# Design review of a minibinder against a DUF4440 domain protein

Target, a DUF4440 domain-containing protein from the FCB group: MRKVYRSAVAAVLLASAAVPASARSQTADAVVRELYDLVTFEAGTTPDWDRVRSLFLDEAVIVLRTSRTANEVMSLDGFIGDWLEFIERANVSETGFEEKILRTVPLEFKDIAHVLVLYEAHIPGSPRPPQQGVDSFSLVRRDGAWLIAAVLNDIPDPQHPVPAVLDPAP

Starting minibinder, 72 residues: MKEERDKAYKLVYKVVRKFLKREGDSYLLRRLEEIYERYGDSELFEEKLSEFFEEFQEKYPYETYRNFYRRR

A model of the two together, with the target as the first chain:
Amino acid sequence: MRKVYRSAVAAVLLASAAVPASARSQTADAVVRELYDLVTFEAGTTPDWDRVRSLFLDEAVIVLRTSRTANEVMSLDGFIGDWLEFIERANVSETGFEEKILRTVPLEFKDIAHVLVLYEAHIPGSPRPPQQGVDSFSLVRRDGAWLIAAVLNDIPDPQHPVPAVLDPAP
Amino acid sequence: MKEERDKAYKLVYKVVRKFLKREGDSYLLRRLEEIYERYGDSELFEEKLSEFFEEFQEKYPYETYRNFYRRR
């Protein structure tokens, strides 16, 4: 009992320190970066979709640019389904896939945030070069956790280049 | 690595060629076919494909990895 108590007390104190203020005060930018890490995966693996879901409000809205003239509005389930279709059709379970953040511009005010992201996507081993896109995230902090409420995506083109605010820092 | 690369290159050829045929882009279609036929076993293959895809992405920026496979 005495030995277990001292170990338990030390473990509790270490556990309190091991759940640092940074974990409880995680930034909106950090949540957004985690999403890109979760959808970056090695050949022979798949994303942890339960963890992906945990970053979002259940009612989140995702809007993806699907062509020059169209976008698609999705639920969270629709968004994950769209990923699963891509993984199957592009055979990226065998190659892996990379979603790399090049720059973020976060804005936080109390329990709301916006994060603008420049990313590049690449299929390892593909002759196609990495492709850039821009994501706009809206987030809310609820019970100490930042949750994604909306994602709006678009693709730069020659008439609409990546804005200077998103230029990667050297 | 070589076998996985060969599979990726075959998939890219099939999908991009099908797209260019639908678009009626005979110039880029001939460029793609010539690269695979003439340079498929060459040390220049990756360089030629990279040059092709620079032009392709400028002309068709919305045909991203994700969008290419979204349409069945």

The binder's first and third helices met a target loop around Pro127. Its C-terminal tail ran past target Ile155 and Asp157, the strand residues Arg65 to Ser67, and a helix bearing Asp82, Trp83 and Phe86. All structures and binding changes described here were computed, and none was checked by measurement. Each mutant was made from the best design so far, called the parent.

Mutant 1. Phe56Leu/Arg66Ser changed a helix residue that grazed target Arg128 and a tail arginine that paired with target Asp82 and lay against Trp83 and Phe86. Built from the starting design, it was predicted to be the weaker binder. Ser66 kept only target Phe86, suggesting that serine was too short, although Phe56Leu may have contributed.

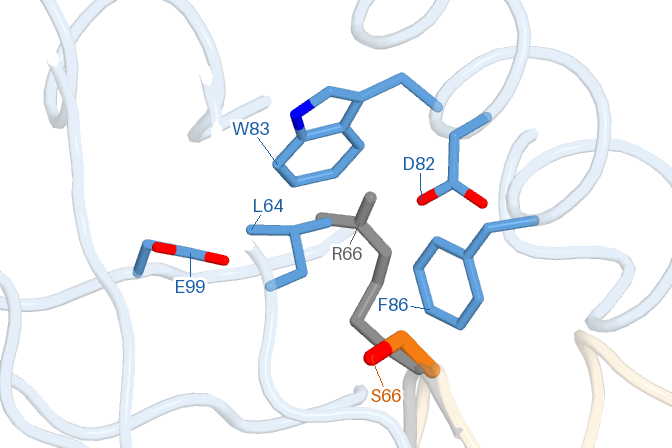
Arg66Ser near target Asp82, Trp83 and Phe86, with the old side chain gray, the new one orange and target residues blue. The close-ups each come from a single predicted structure, whose polar contacts are dashed; the text counts only contacts that most of the models share.

Mutant 2. Tyr9Phe/Leu49Ile/Pro61Tyr/Arg70Asn altered two helix residues on target Pro127, a proline on Asp157, and an arginine that touched Thr66 and paired with Asp82. The set was a large predicted loss for binding. No reliable pose emerged, so removal of the salt bridge was only one possible cause.

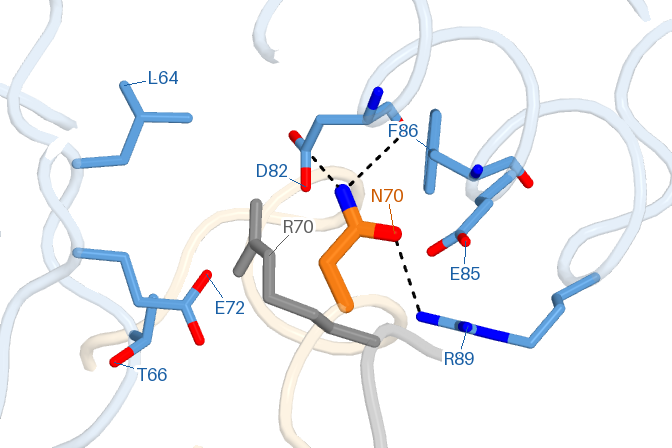
Arg70Asn with target Thr66, Asp82 and Glu85.

Mutant 3. Glu58Pro replaced a third-helix residue that only brushed target Pro158. It was expected to weaken the complex greatly. The binder could not be placed with confidence. Proline lacks the amide hydrogen a helix needs, so it probably distorted the segment leading into the tail.

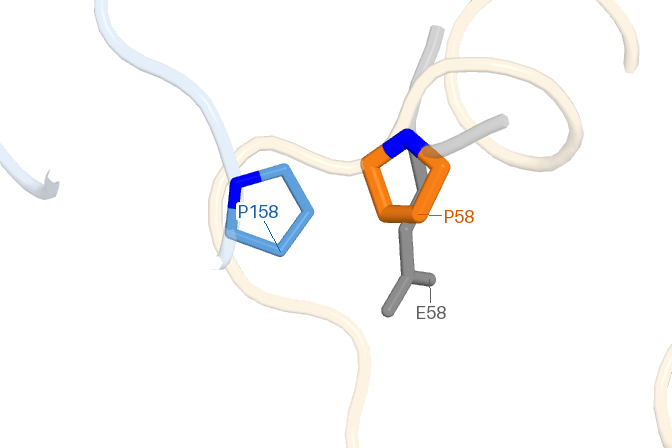
Glu58Pro beside target Pro158, with the mutant laid onto the parent's pose.

Mutant 4. In Val12Gln/Gln57Asn/Tyr69Phe/Arg71Lys, the valine had rested on target Pro127, the glutamine had skimmed Pro129 to Gln131, and the tyrosine had covered Phe86, Arg89 and Ala90. Binder Arg71 had no lasting partner. The modelled hold on the target loosened sharply, leaving no trustworthy pose from which to separate the edits.

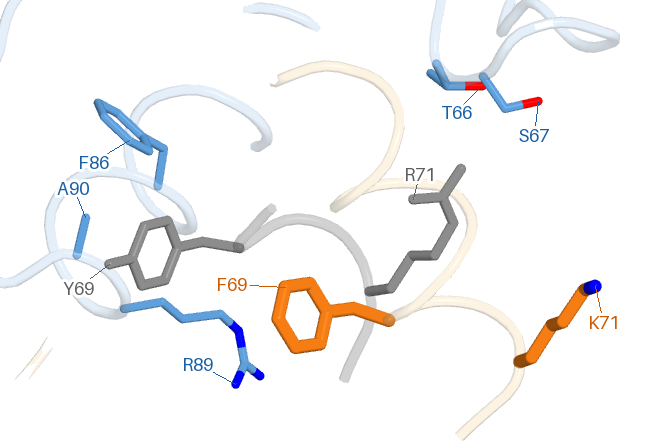
Tyr69Phe/Arg71Lys overlaid on the parent's pose, near target Thr66, Phe86 and Arg89.

Mutant 5. Thr64Ser removed a methyl group from a tail residue lying against target Ile155. It was predicted to be a wash, and the starting design remained the parent. Ser64 only grazed target Arg128, Gln131 and Ile155, while binder Gln57 gained packing and a hydrogen bond with target Gln131. These changes may have offset each other.

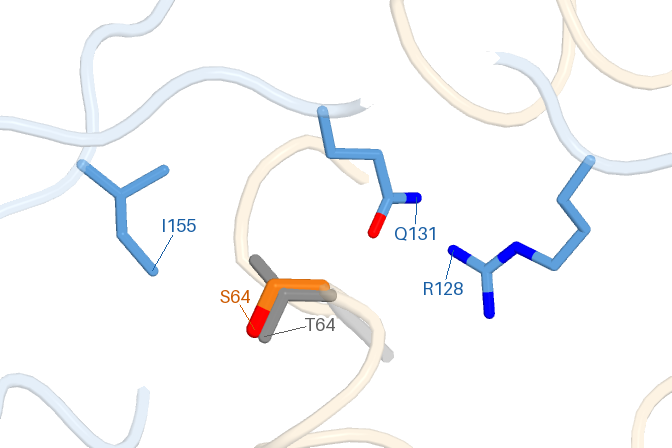
Thr64Ser among target Arg128, Gln131 and Ile155.

Mutant 6. Thr64Asn/Tyr65Gln changed the same threonine and a tyrosine that spanned target Phe86, Ala121 to Ile123, Ser126, Arg128 and Gln131. With both in place, predicted binding was stronger than for the parent, and the pair was carried forward. Asn64 kept target Ile155. Gln65 covered less surface but added a side-chain hydrogen bond to target Gln131, while binder Gln57 bonded to target Arg128 and the Glu63 backbone to target Gln131. A slimmer polar residue may have let the tail settle closer, though neither edit was tested alone.

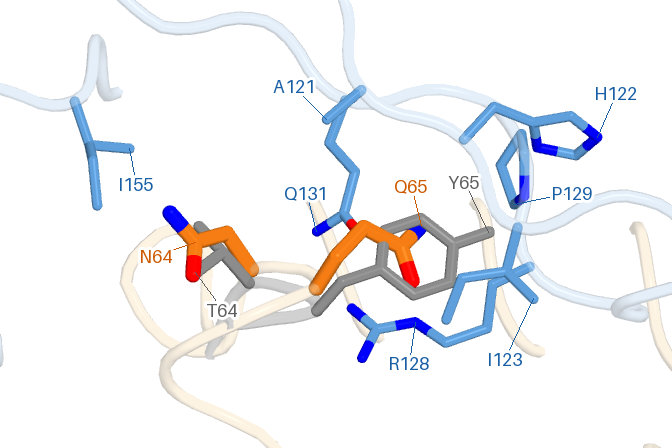
Thr64Asn/Tyr65Gln with target Ala121, His122, Ile123, Gln131 and Ile155.

Mutant 7. Gln57Ile/Glu58Tyr/Asn64Gln/Gln65Arg replaced the residues hydrogen-bonded to target Arg128 and Gln131, along with those near Pro158 and Ile155. Made from the new parent, it was computed to be a much weaker binder. Its pose was uncertain. Isoleucine could not supply a side-chain hydrogen bond, and binder Arg65 may have been repelled by target Arg128.

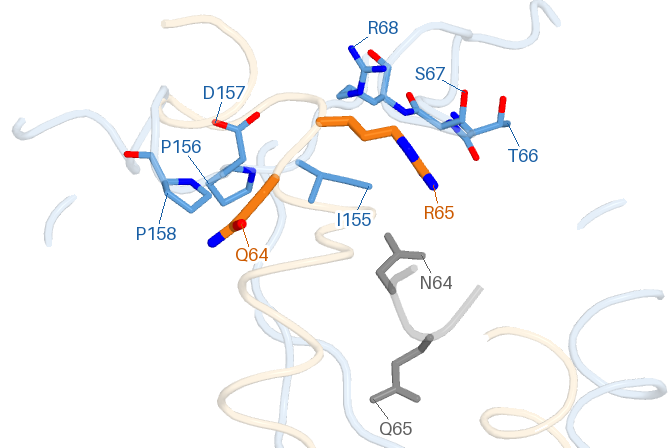
Asn64Gln/Gln65Arg laid onto the parent's pose, with target Thr66 to Arg68 and Ile155 to Pro158.

Mutant 8. Tyr62Gln/Phe68Glu removed two tail aromatics. The tyrosine had lain against target Arg65, Ser67, Arg68 and Ile155 and hydrogen-bonded to Asp157, and the phenylalanine had rested on Arg128. The pair was a large loss for predicted binding. Gln62 retained only target Asp157, and binder Gln57 lost its bond to target Arg128. Glu68 formed a salt bridge with that arginine, which apparently could not make up for the lost ring packing.

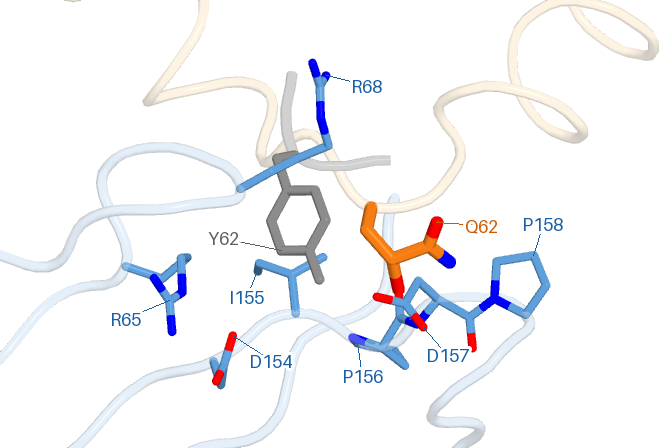
Tyr62Gln with target Arg65, Arg68, Ile155 and Asp157.

Mutant 9. Phe56Gln/Tyr62Trp made the residue grazing target Arg128 polar and enlarged the ring beside target Asp157. The edits were expected to weaken the complex severely. No dependable pose was found. Tryptophan may have fitted poorly without the tyrosine hydroxyl, or losing Phe56 may have unsettled the binder's own helices.

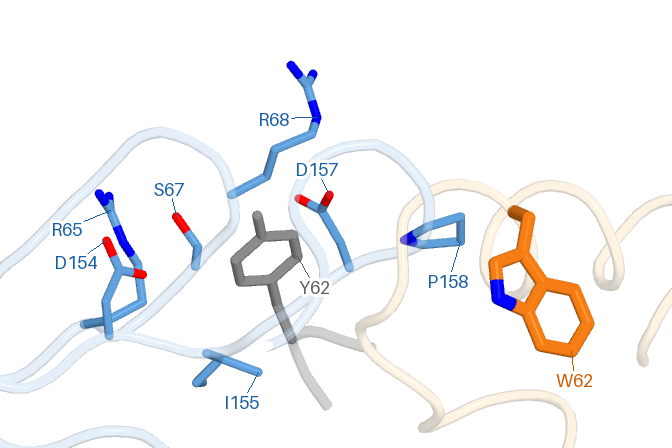
Tyr62Trp superposed on the parent's pose, near target Arg65, Arg68 and Asp157.

Mutant 10. Gln57Asp/Glu63Leu/Asn64Thr/Tyr69Phe changed, respectively, a hydrogen-bond partner of target Arg128, a residue whose backbone bound Arg128 and Gln131, the contact with Ile155, and the ring on Phe86, Arg89 and Ala90. The binder's predicted hold loosened. Yet Asp57 formed a salt bridge with target Arg128, the other edited positions kept their contacts, and the Phe69 backbone bonded to target Arg89. The contacts did not explain the loss.

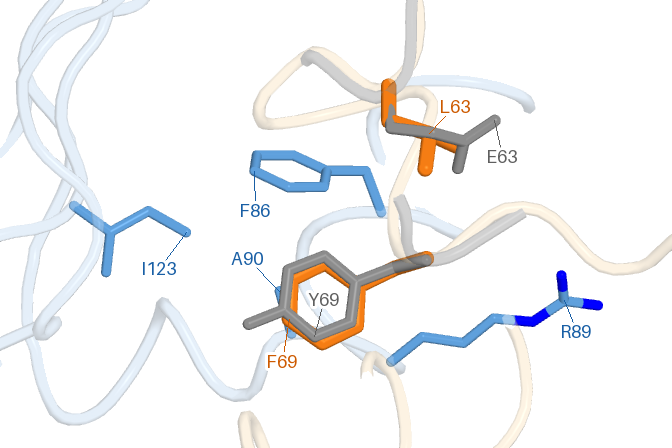
Glu63Leu/Tyr69Phe with target Phe86, Arg89, Ala90 and Ile123.

Mutant 11. Tyr69Phe alone took the hydroxyl off the ring covering target Phe86, Arg89 and Ala90. It was predicted to be a major setback. Phe69 kept only target Phe86, and binder residues 57, 62 and 64 also lost contacts, suggesting a shifted pose. The same edit had kept its packing in mutant 10, so the hydroxyl's influence seemed to depend on the surrounding sequence.

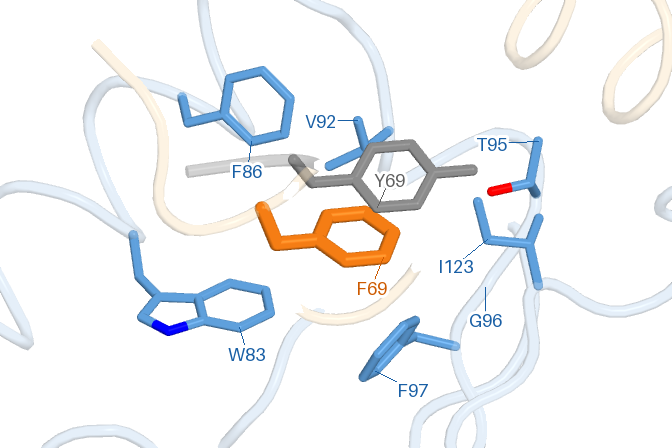
Tyr69Phe near target Trp83, Phe86 and Phe97, with the parent laid onto the mutant's pose.

Mutant 12. Val16Ala trimmed a first-helix residue that had no persistent contact with the target. With it in place, computed binding was stronger than for the parent, and the edit was kept. Ala16 also stayed clear of the target. Binder Gln65 traded packing on target Ile123 and Gln131 for His122 and a bond to the Pro129 backbone, while binder Arg71 reached target Arg89. The effect was presumably indirect, perhaps through altered helix packing.

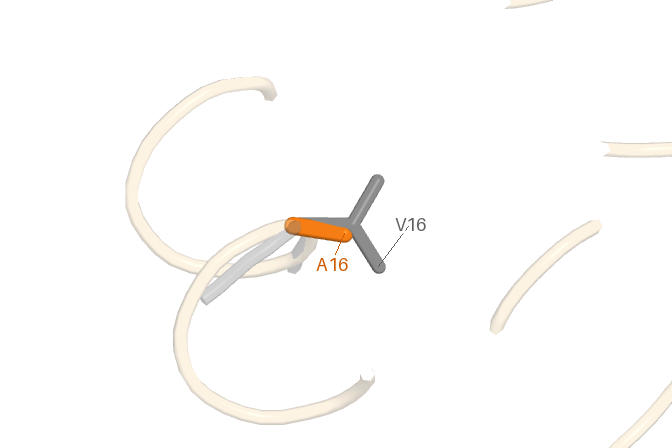
Val16Ala, with no target residue near enough to be drawn.

Mutant 13. Lys7Trp/Gln57Val/Arg66Glu/Asn67Arg replaced the salt-bridge partners of target Glu94 and Asp82 and the hydrogen-bond partners of target Arg128 and the Arg65 backbone. Built on the Ala16 parent, it was predicted to bind far more weakly. Its placement was unresolved, but a glutamate facing target Asp82 was one plausible liability.

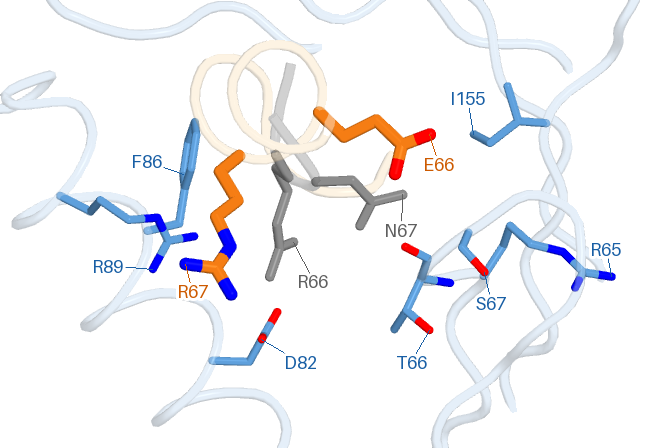
Arg66Glu/Asn67Arg with target Arg65, Thr66, Asp82 and Phe86.

Mutant 14. In Leu11Tyr/Phe53Trp/Pro61Met/Arg66Lys, the leucine had touched target Ala90, the phenylalanine Pro127 and Arg128, the proline Asp157, and the arginine Asp82, Trp83 and Phe86. The combination was a heavy loss for modelled binding and gave no credible pose. Lysine preserved the charge, so added bulk at the other positions may have been responsible.

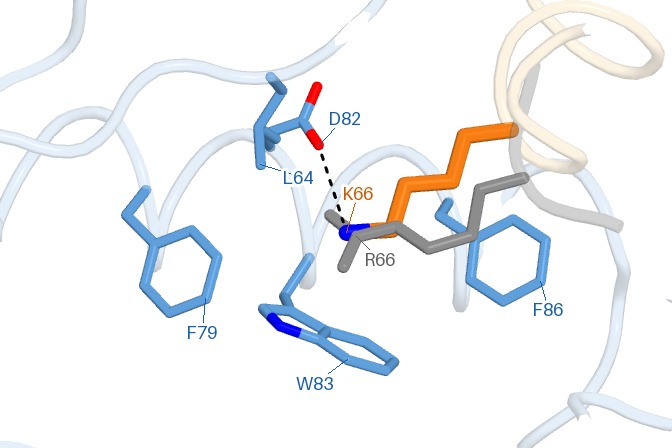
Arg66Lys with target Leu64, Phe79, Asp82, Trp83 and Phe86.

Mutant 15. Ala8Leu/Phe53Met/Gln57Ser/Arg66Met changed an alanine with no stable target contact, the ring on target Pro127 and Arg128, the glutamine bonded to Arg128, and the arginine paired with Asp82. The set was expected to strengthen the complex and became the parent. Leu8 reached target Thr95, Gly125 and Ser126, Met53 kept the ring's contacts, and Ser57 preserved the hydrogen bond. Met66 lay against target Asp82, Trp83 and Phe86 without a salt bridge. Broader nonpolar packing probably helped, but no single edit could be credited.

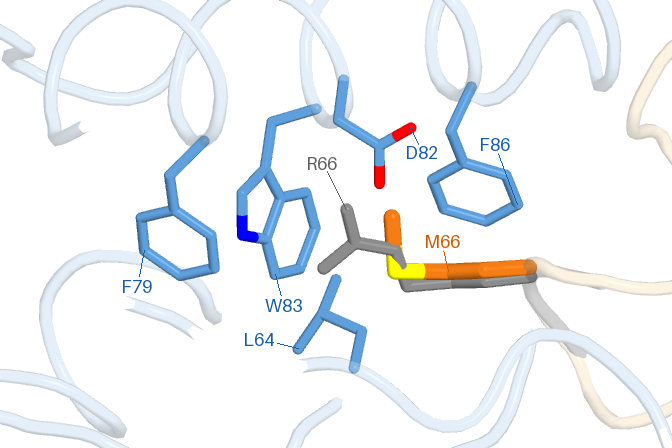
Arg66Met with target Leu64, Phe79, Asp82, Trp83 and Phe86.

Mutant 16. Val12Ile/Asn64Arg enlarged a valine on target Pro127 and Arg128 and an asparagine that touched Ile155 and bound Arg128 through its backbone. The modelled hold loosened greatly. Arg64 reached target Leu64, Asn153 and Ile155 and paired with Asp82. However, Ile12 kept only target Pro127, Leu8 left target Thr95 and Gly125, and Ser57 lost its hydrogen bond. The larger residues may have pushed the helices away from the target loop.

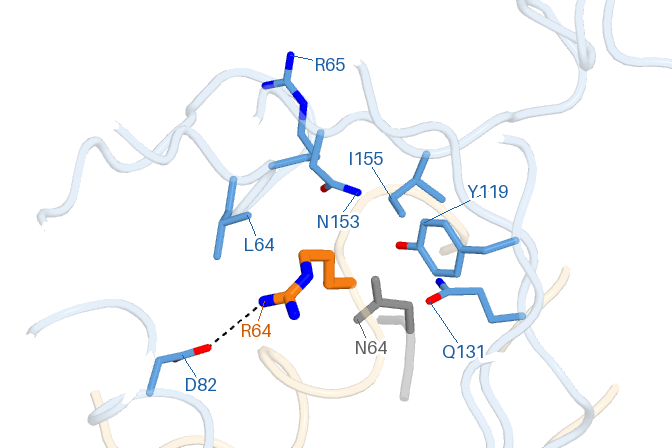
Asn64Arg with target Leu64, Asp82, Asn153 and Ile155.

Mutant 17. Lys7Arg/Glu63Ala/Asn67Leu/Arg70Glu changed residues that had bound, in order, target Glu94, Arg128 and Gln131, the Arg65 backbone, and Asp82. It was predicted to be a severe setback and was not kept. The pose was unreliable. Charge reversal beside target Asp82 and loss of the binder's Asn67 hydrogen bond were both possible causes.

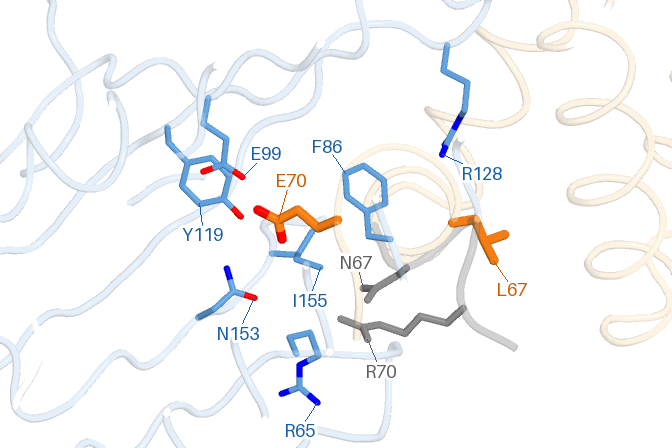
Asn67Leu/Arg70Glu laid onto the parent's pose, with target Arg65, Phe86, Arg128 and Ile155.

The best design overall was mutant 15, which carried Ala8Leu/Val16Ala/Phe53Met/Gln57Ser/Thr64Asn/Tyr65Gln/Arg66Met. It was predicted to bind far better than the starting design, with a confidently modelled interface.

Final sequence: MKEERDKLYKLVYKVARKFLKREGDSYLLRRLEEIYERYGDSELFEEKLSEFMEEFSEKYPYENQMNFYRRR

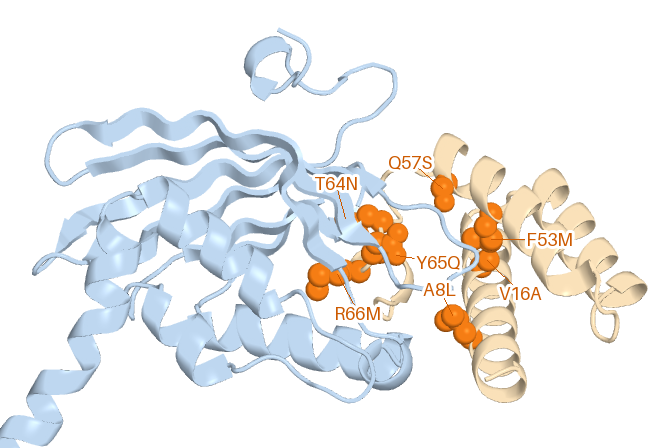
The final complex, with the target pale blue, the binder pale orange and side chains that differ from the start as orange spheres.

The predictions favored a binder whose helices enclosed the target's Pro127 loop with largely nonpolar side chains: Leu8, Tyr9, Val12, Leu49 and Met53. They also favored a neutral hydrogen-bonding residue at binder position 57, facing target Arg128, and alanine over valine at 16, the only gain traced to a single edit.

In the tail, they favored tyrosines at 62 and 69, a compact polar residue at 64, and glutamine at 65 to bond with target Gln131. Position 66 suited a long side chain lying on target Trp83 and Phe86, and it did not need a charge. Every improved design also retained binder Lys7 and Arg70, opposite target Glu94 and Asp82, and binder Asn67, although none was tested alone.

The clearest things to avoid were proline at binder position 58 and removal of the Tyr69 hydroxyl. Combined edits also argued, less directly, against replacing Tyr62, lengthening residue 64, or placing acids at 66 or 70 near target Asp82. New salt bridges appeared in several mutants with weaker predicted binding, so they were a poor reason to give up existing packing and hydrogen bonds.